# Tuning a minibinder against a bacterial 8-oxo-dGTP diphosphatase

The target was a bacterial 8-oxo-dGTP diphosphatase, an enzyme that breaks down an oxidized nucleotide before it can enter DNA.

Target sequence: MQPVLVTAAILWQNSRILLAQRPQHDRMAGLWEFPGGKIEAGETPQNCLQRELLEELGIETQIGNLFMETDYHYPHIYIRLLAFHAIPVKGQLVLHNHAAIAWVLPHELLQYPLAPADVPIATRLAHETTT

The starting design was a 94-residue minibinder: GDDDDDDDDDEENEENYKEGVKELKKEILELLQKKYPDVKDPKEAMKFLKENYPAFYKSLIVMLDIAKEYKPSKKDKKNSYKDYLLKLKVLLNQ

Here is the predicted structure of the unmutated complex.
Amino acid sequence: MQPVLVTAAILWQNSRILLAQRPQHDRMAGLWEFPGGKIEAGETPQNCLQRELLEELGIETQIGNLFMETDYHYPHIYIRLLAFHAIPVKGQLVLHNHAAIAWVLPHELLQYPLAPADVPIATRLAHETTT
Amino acid sequence: GDDDDDDDDDEENEENYKEGVKELKKEILELLQKKYPDVKDPKEAMKFLKENYPAFYKSLIVMLDIAKEYKPSKKDKKNSYKDYLLKLKVLLNQ
């Protein structure tokens, strides 16, 4: 079975990375994630992530390099998460979908209760900045 | 015995899950003991995490609930466990 491709943003501002808290819907309510979304037909991953960040957070962003990809099996969906570096270029954050946001130093990312698919991304970021 | 990905059933998957969780708790204990040698067994390790690393514990419990429902084959199991063990290792070295 082919995975569903999903983008995620490692969004930088002032040496901090944005985490967003998931809305109250299911057993993952209250967990934190790197914001993004599913790639739609005809989109590049970068265009998808720009669109999702505008839709979810109200900001225009410049998408940088792919940081990593990681697979995760949920009971009903198999995803491949593509995490890109990004920076905000215009707009102010407005939470359309998420319950909260936090700007977090990389080594403090692991202090948040992370969604399982985001754990390997946060772990690598935290490790790379504490050496 | 151990076969291809497509031949596992609910009873075998439930036993694989229970074995995987037991092994994970033992590995968590081993990581914790490097920094906290007074933690003596896997049950105490989980209590220690809940009390001292509550964000990690909260995320871990959700991951375990997902893994219980998914019940991966022997070939697919433990990828998420490895991610969490690495996270714990990094967290403990901060």

The binder's third helix lay across target R27, L31, the Y72–P75 stretch and Y112–P116. Its fourth helix met a largely helical surface that included target L110, V119, P120, T123 and H127.

All structures and binding outcomes here were computed, not measured. Each candidate carried a substitution in the binder and was compared with the incumbent, the best design up to that point.

## 1. E69L

Binder E69 formed a salt bridge with target R27. With E69L, the binder was predicted to bind less readily. Leucine rested against target P75 but could not pair with the arginine, and the nonpolar contact apparently did not repay that loss.

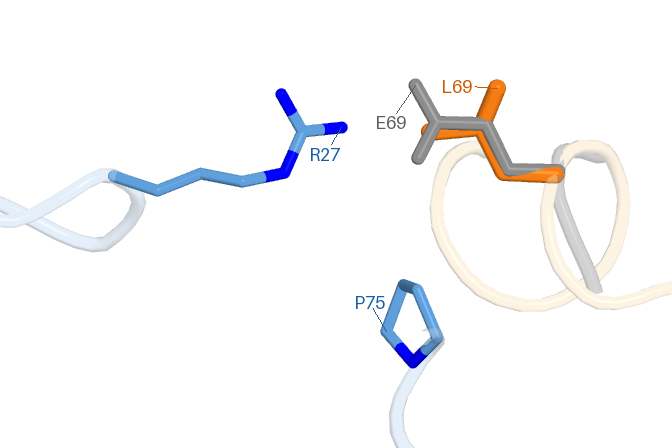
E69L beside target R27 and P75, with the old side chain in gray, the new one in orange and target residues in blue. In every panel, a dashed line is a polar contact in that particular model; the description keeps to bonds found in a majority of the models.

## 2. Y70S

Binder Y70 leaned on target H73 and P75. Predicted binding went up with Y70S, which became the incumbent. Serine only grazed target H73, Y74 and P75, while binder V62 gained contact with target M28. Removing the bulky ring may have let the helix settle more comfortably.

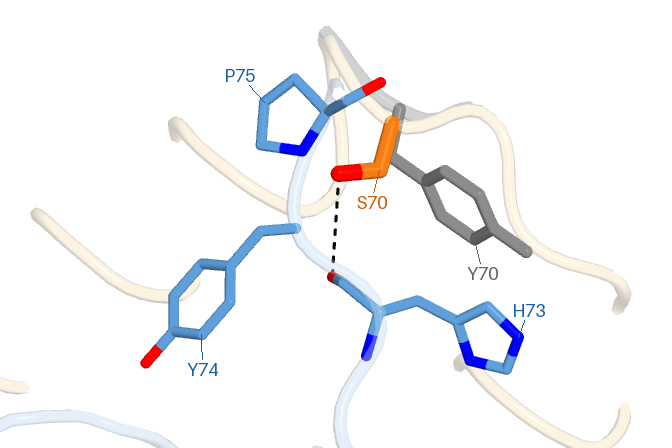
Y70S with target H73, Y74 and P75.

## 3. I66D

Binder I66 sat against target Y72 and Y74. I66D was modelled as roughly affinity-preserving and was not kept. Aspartate formed a salt bridge with target R27, hydrogen-bonded to Y72 and touched P75, while binder S70 moved against target H73. However, binder E69 lost its own bridge to R27, so the gains and losses probably cancelled.

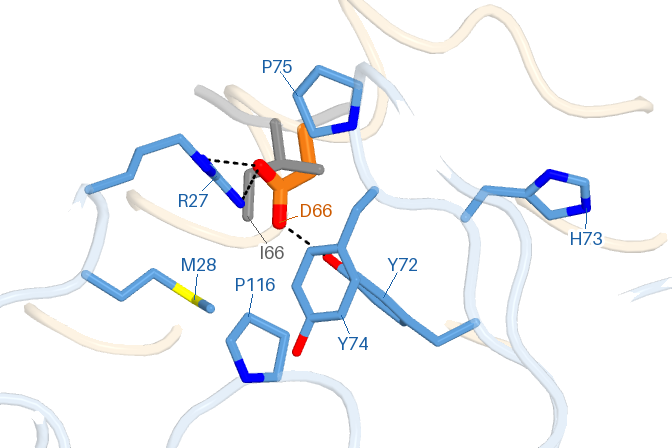
I66D among target R27, M28, Y72, H73, Y74, P75 and P116.

## 4. D83P

Binder D83, in the fourth helix, rested on target P120. In the D83P mutant, predicted binding was greatly diminished, and no reliable bound arrangement emerged. Proline lacks the backbone NH that a helix needs for hydrogen bonding, so it may have distorted this part of the binder.

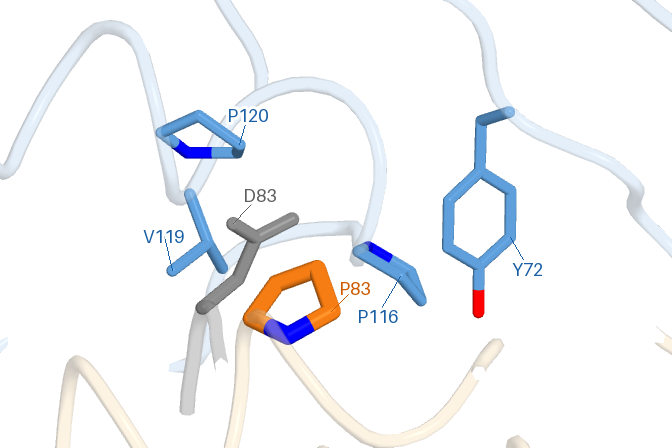
D83P near target Y72, P116, V119 and P120.

## 5. A55G

Binder A55 nestled against target Y112 and P113. Relative to the incumbent, A55G lowered the predicted affinity. Glycine barely reached target Q111, Y112 and P113. The missing methyl group and a more flexible helix probably cost something that the rest of this interface could not make up.

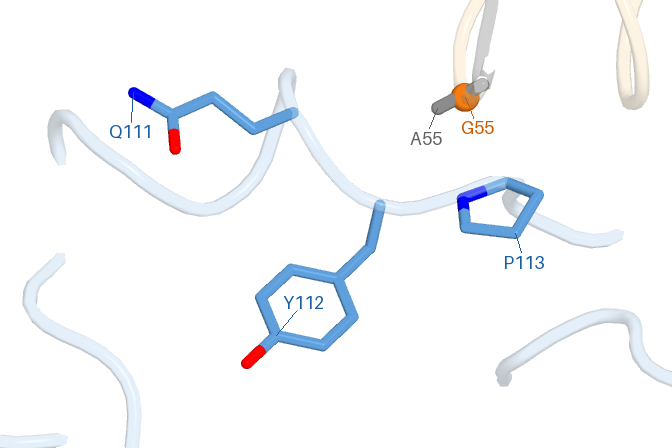
A55G with target Q111, Y112 and P113.

## 6. A55V

A55V enlarged the same alanine, whose methyl group met target Y112 and P113. This variant was expected to leave the binder far less able to bind, and its placement on the target was uncertain. The likely explanation was a gap too tight for a branched side chain.

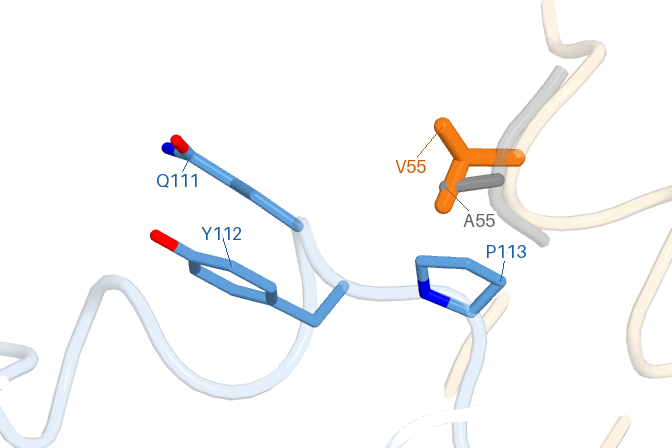
A55V with target Q111, Y112 and P113.

## 7. D76T

Binder D76 lay against target H73. Carrying D76T, the binder was predicted to bind much as before, and the incumbent stayed. Threonine touched the same histidine, suggesting that a negative charge was not essential here.

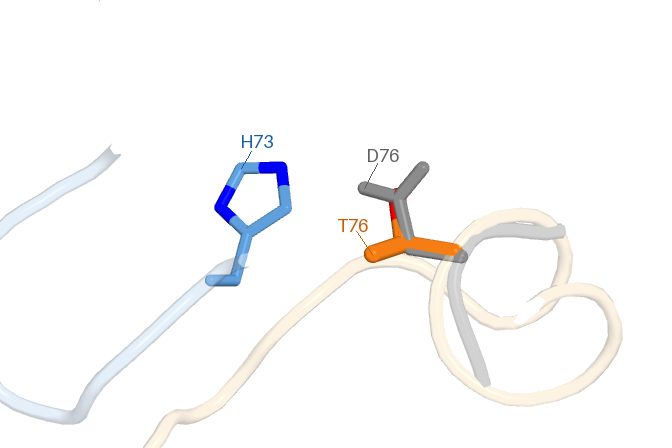
D76T beside target H73.

## 8. L86F

Binder L86 was in contact with target T123. Computed binding went down with L86F. Phenylalanine reached both T123 and H127 on the target, and binder V90 picked up contact with them too. These added contacts did not explain the decline.

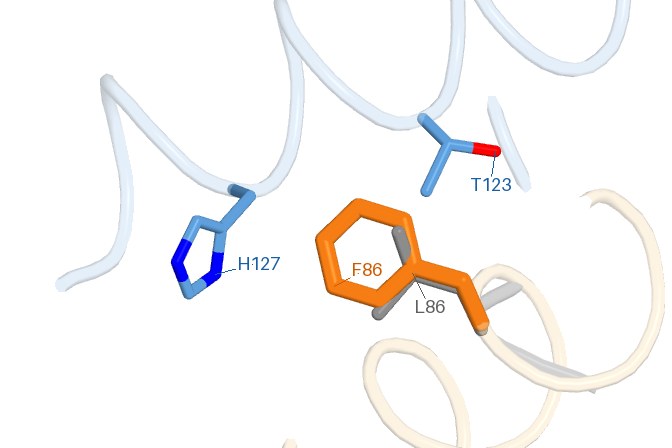
L86F with target T123 and H127.

## 9. Y84L

Binder Y84 covered target P116 and V119. Y84L was predicted to be strongly affinity-lowering, and the complex could not be modelled with confidence. Leucine is hydrophobic too, but it probably could not replace the reach and flat face of the aromatic ring.

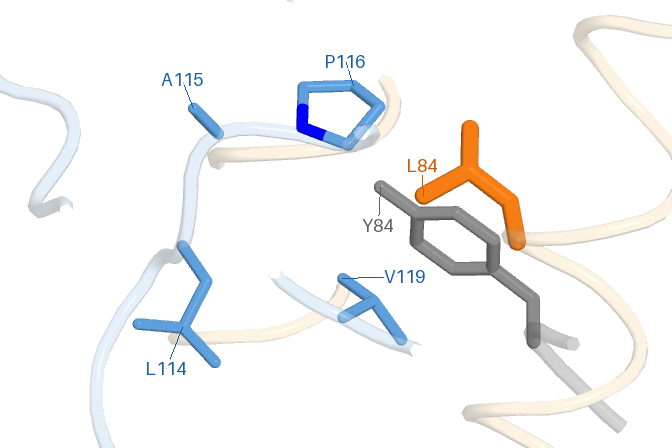
Y84L near target L114, A115, P116 and V119.

## 10. K87Y

Binder K87 lay along target L110 and V119. In the K87Y mutant, predicted binding was enhanced, making Y70S/K87Y the incumbent.

Tyrosine kept those contacts, added target L114 and hydrogen-bonded to the backbone of Y112. Binder V90 also settled against target T123 and H127. An aromatic ring with a polar tip probably suited this greasy patch, edged by backbone, better than a flexible, charged chain.

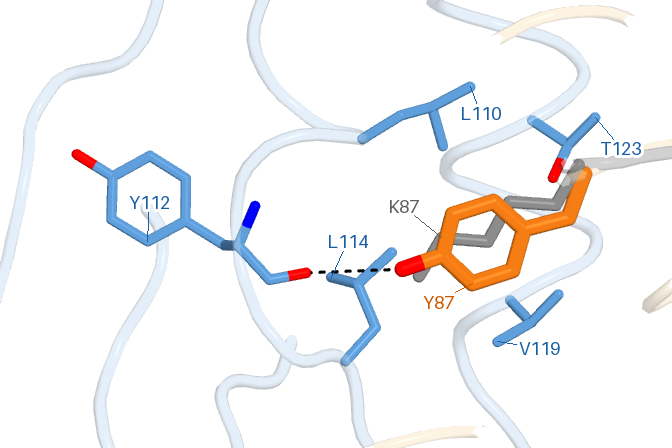
K87Y among target L110, Y112, L114, V119 and T123.

## 11. Y87R

Y87R replaced the new tyrosine, which touched target L110, L114 and V119 and bonded to the Y112 backbone. Against the incumbent, it reduced the predicted affinity. Arginine met the same hydrophobic residues and hydrogen-bonded to the backbones of both L110 and Y112. Even so, placing a charge among nonpolar side chains may have cost more than those bonds returned.

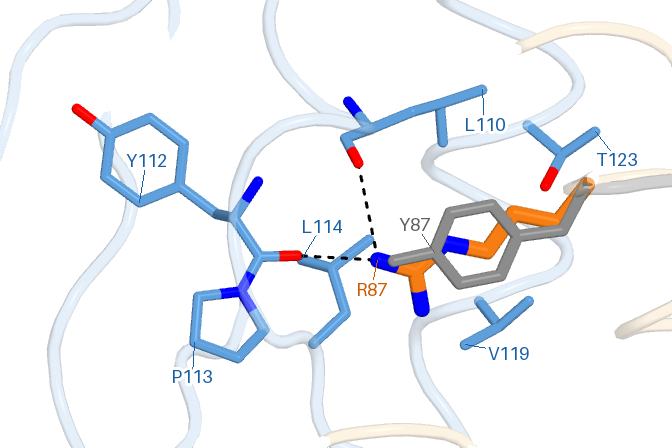
Y87R among target L110, Y112, P113, L114, V119 and T123.

## 12. S80Q

Binder S80 only brushed target Y72. The S80Q variant was expected to bind about as well as the incumbent and was not adopted. Glutamine lay against Y72 and hydrogen-bonded to the target's H73 backbone. Binder D65 paired with target R27, and binder S70 met target Y74. Binder I66 gained target M28 but lost Y72, so contacts seemed to be redistributed more than improved.

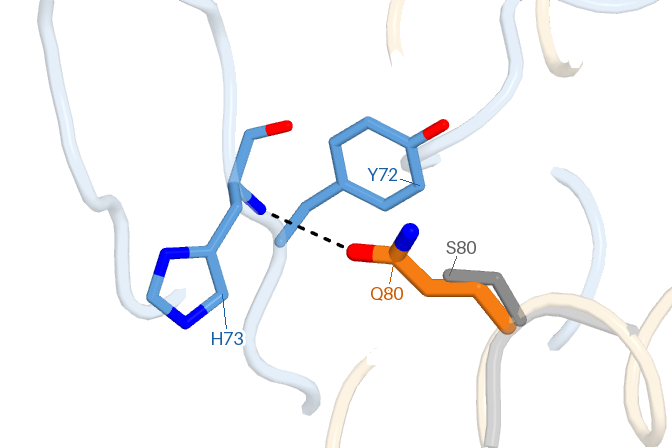
S80Q with target Y72 and H73.

## 13. N52H

Binder N52, in the second helix, had no lasting contact with the target. With N52H, the binder was predicted to bind about as readily, so the incumbent remained. Histidine also stayed clear of the target, which probably explained the indifference. Elsewhere, binder D65 gained a salt bridge to target R27, while binder S70 lost a hydrogen bond to the target's H73 backbone.

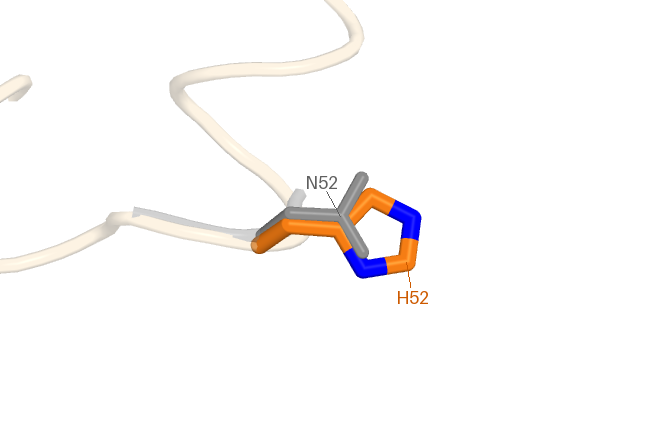
N52H, with no target residue close enough to be drawn.

## 14. A55G

A55G was tried again, now on Y70S/K87Y, where binder A55 still rested on target Y112 and P113. This time predicted binding stayed about level, and alanine was retained. Glycine again only skimmed target Q111 to P113, but binder S59 gained contact with target L114, and binder Y87 bonded to the target's L110 backbone. The tyrosine's nearby grip may have cushioned a loss that had mattered earlier.

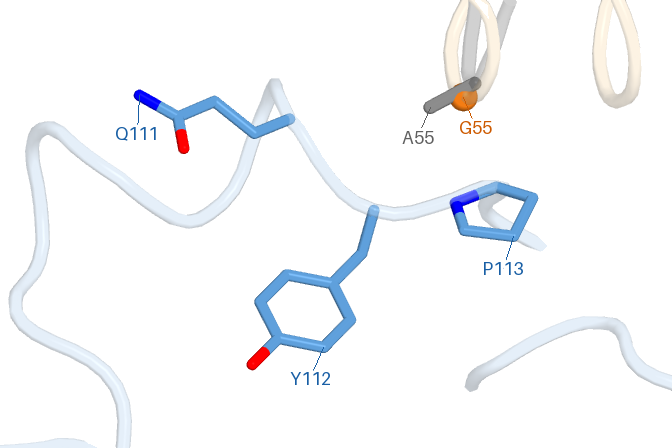
A55G on the Y70S/K87Y design, with target Q111, Y112 and P113.

## 15. Y87W

Binder Y87 spanned target L110, L114 and V119 and bonded to the Y112 backbone. Y87W was computed to leave affinity about unchanged, and tyrosine stayed. Tryptophan covered the same patch and bonded to the L110 backbone instead. Binder V90 lost target T123 and H127, while binder D65 paired with target R27. Either uncharged aromatic side chain, each able to donate a hydrogen bond, appeared to suit this spot.

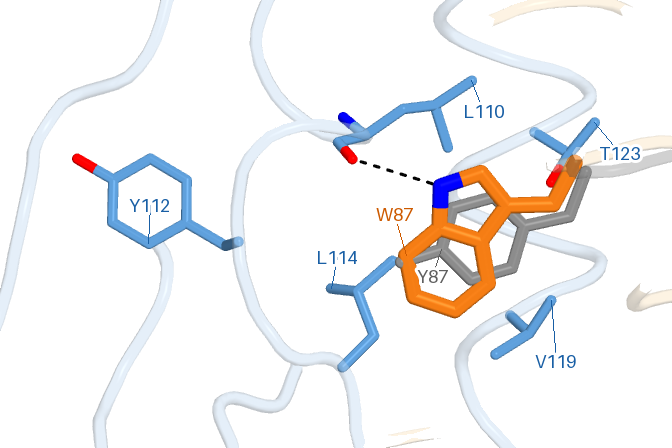
Y87W among target L110, Y112, L114, V119 and T123.

## 16. K58L

Binder K58 stretched across target L31 and P113. In the K58L mutant, predicted binding was essentially preserved, and the substitution was not carried forward. Leucine touched the same residues, suggesting that lysine had contributed mainly through its hydrocarbon chain.

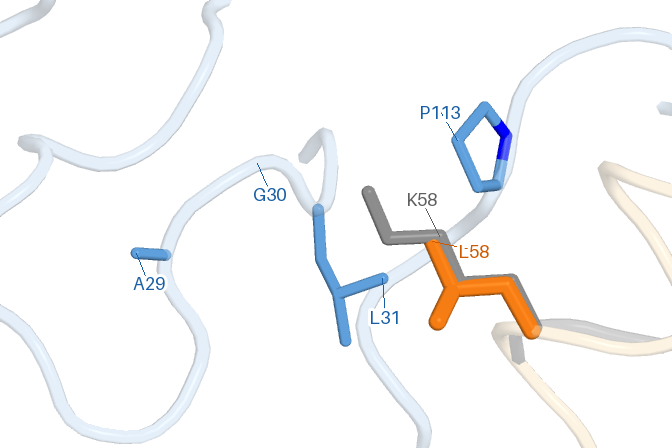
K58L with target A29, G30, L31 and P113.

## 17. D65E

Binder D65 made only glancing contact with target R27. D65E kept the predicted affinity near the incumbent's, so aspartate remained. The longer glutamate found no steady partner on the target, consistent with a peripheral position.

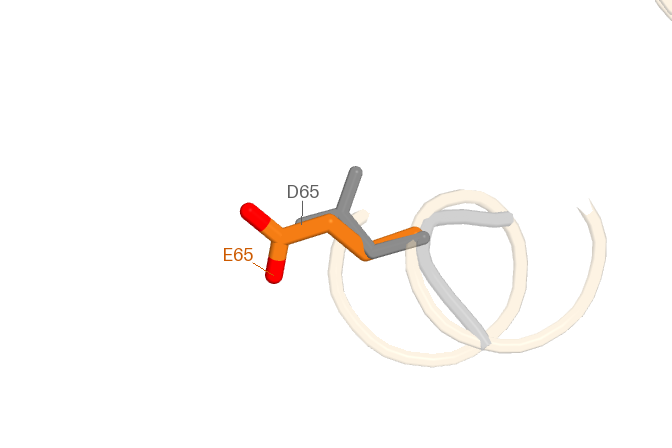
D65E, with no target residue near enough to be drawn.

## The final design

The best design was Y70S/K87Y. It was predicted to bind far better than the starting design, and its interface was modelled with confidence.

Final sequence: GDDDDDDDDDEENEENYKEGVKELKKEILELLQKKYPDVKDPKEAMKFLKENYPAFYKSLIVMLDIAKESKPSKKDKKNSYKDYLLYLKVLLNQ

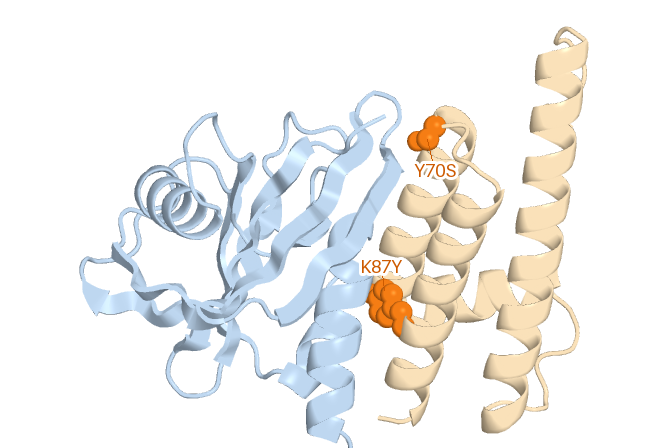
The final complex, with the target in pale blue, the binder in pale orange and the side chains that differ from the start as orange spheres.

## What this target wants from a binder

The predictions favored aromatic side chains against the target's hydrophobic surface. Binder Y84 covered target P116 and V119, while tyrosine or tryptophan at binder position 87 covered target L110, L114 and V119 and hydrogen-bonded to nearby backbone. Leucine at 84 and lysine or arginine at 87 fared worse.

On the third helix, the models favored small residues at binder positions 55 and 70. Alanine was the safest choice at 55, against target Y112 and P113, with glycine tolerated only once Y87 was present. Serine beat tyrosine at 70 and, in the final model, bonded to the target's H73 backbone. An acidic partner for target R27, supplied by binder E69, also appeared worth keeping.

Binder positions 52, 58, 65, 66, 76 and 80 each accepted the substitution tried, without a clear gain. Binder S59, V62, M63, V90, L91 and Q94 also met the target but were never varied.

The predictions argued most strongly against valine at 55, proline at 83 and leucine at 84, and also against leucine at 69 and phenylalanine at 86. Extra contacts alone did not reliably improve predicted binding; the models seemed to favor side chains whose size and polarity matched the target surface beneath them.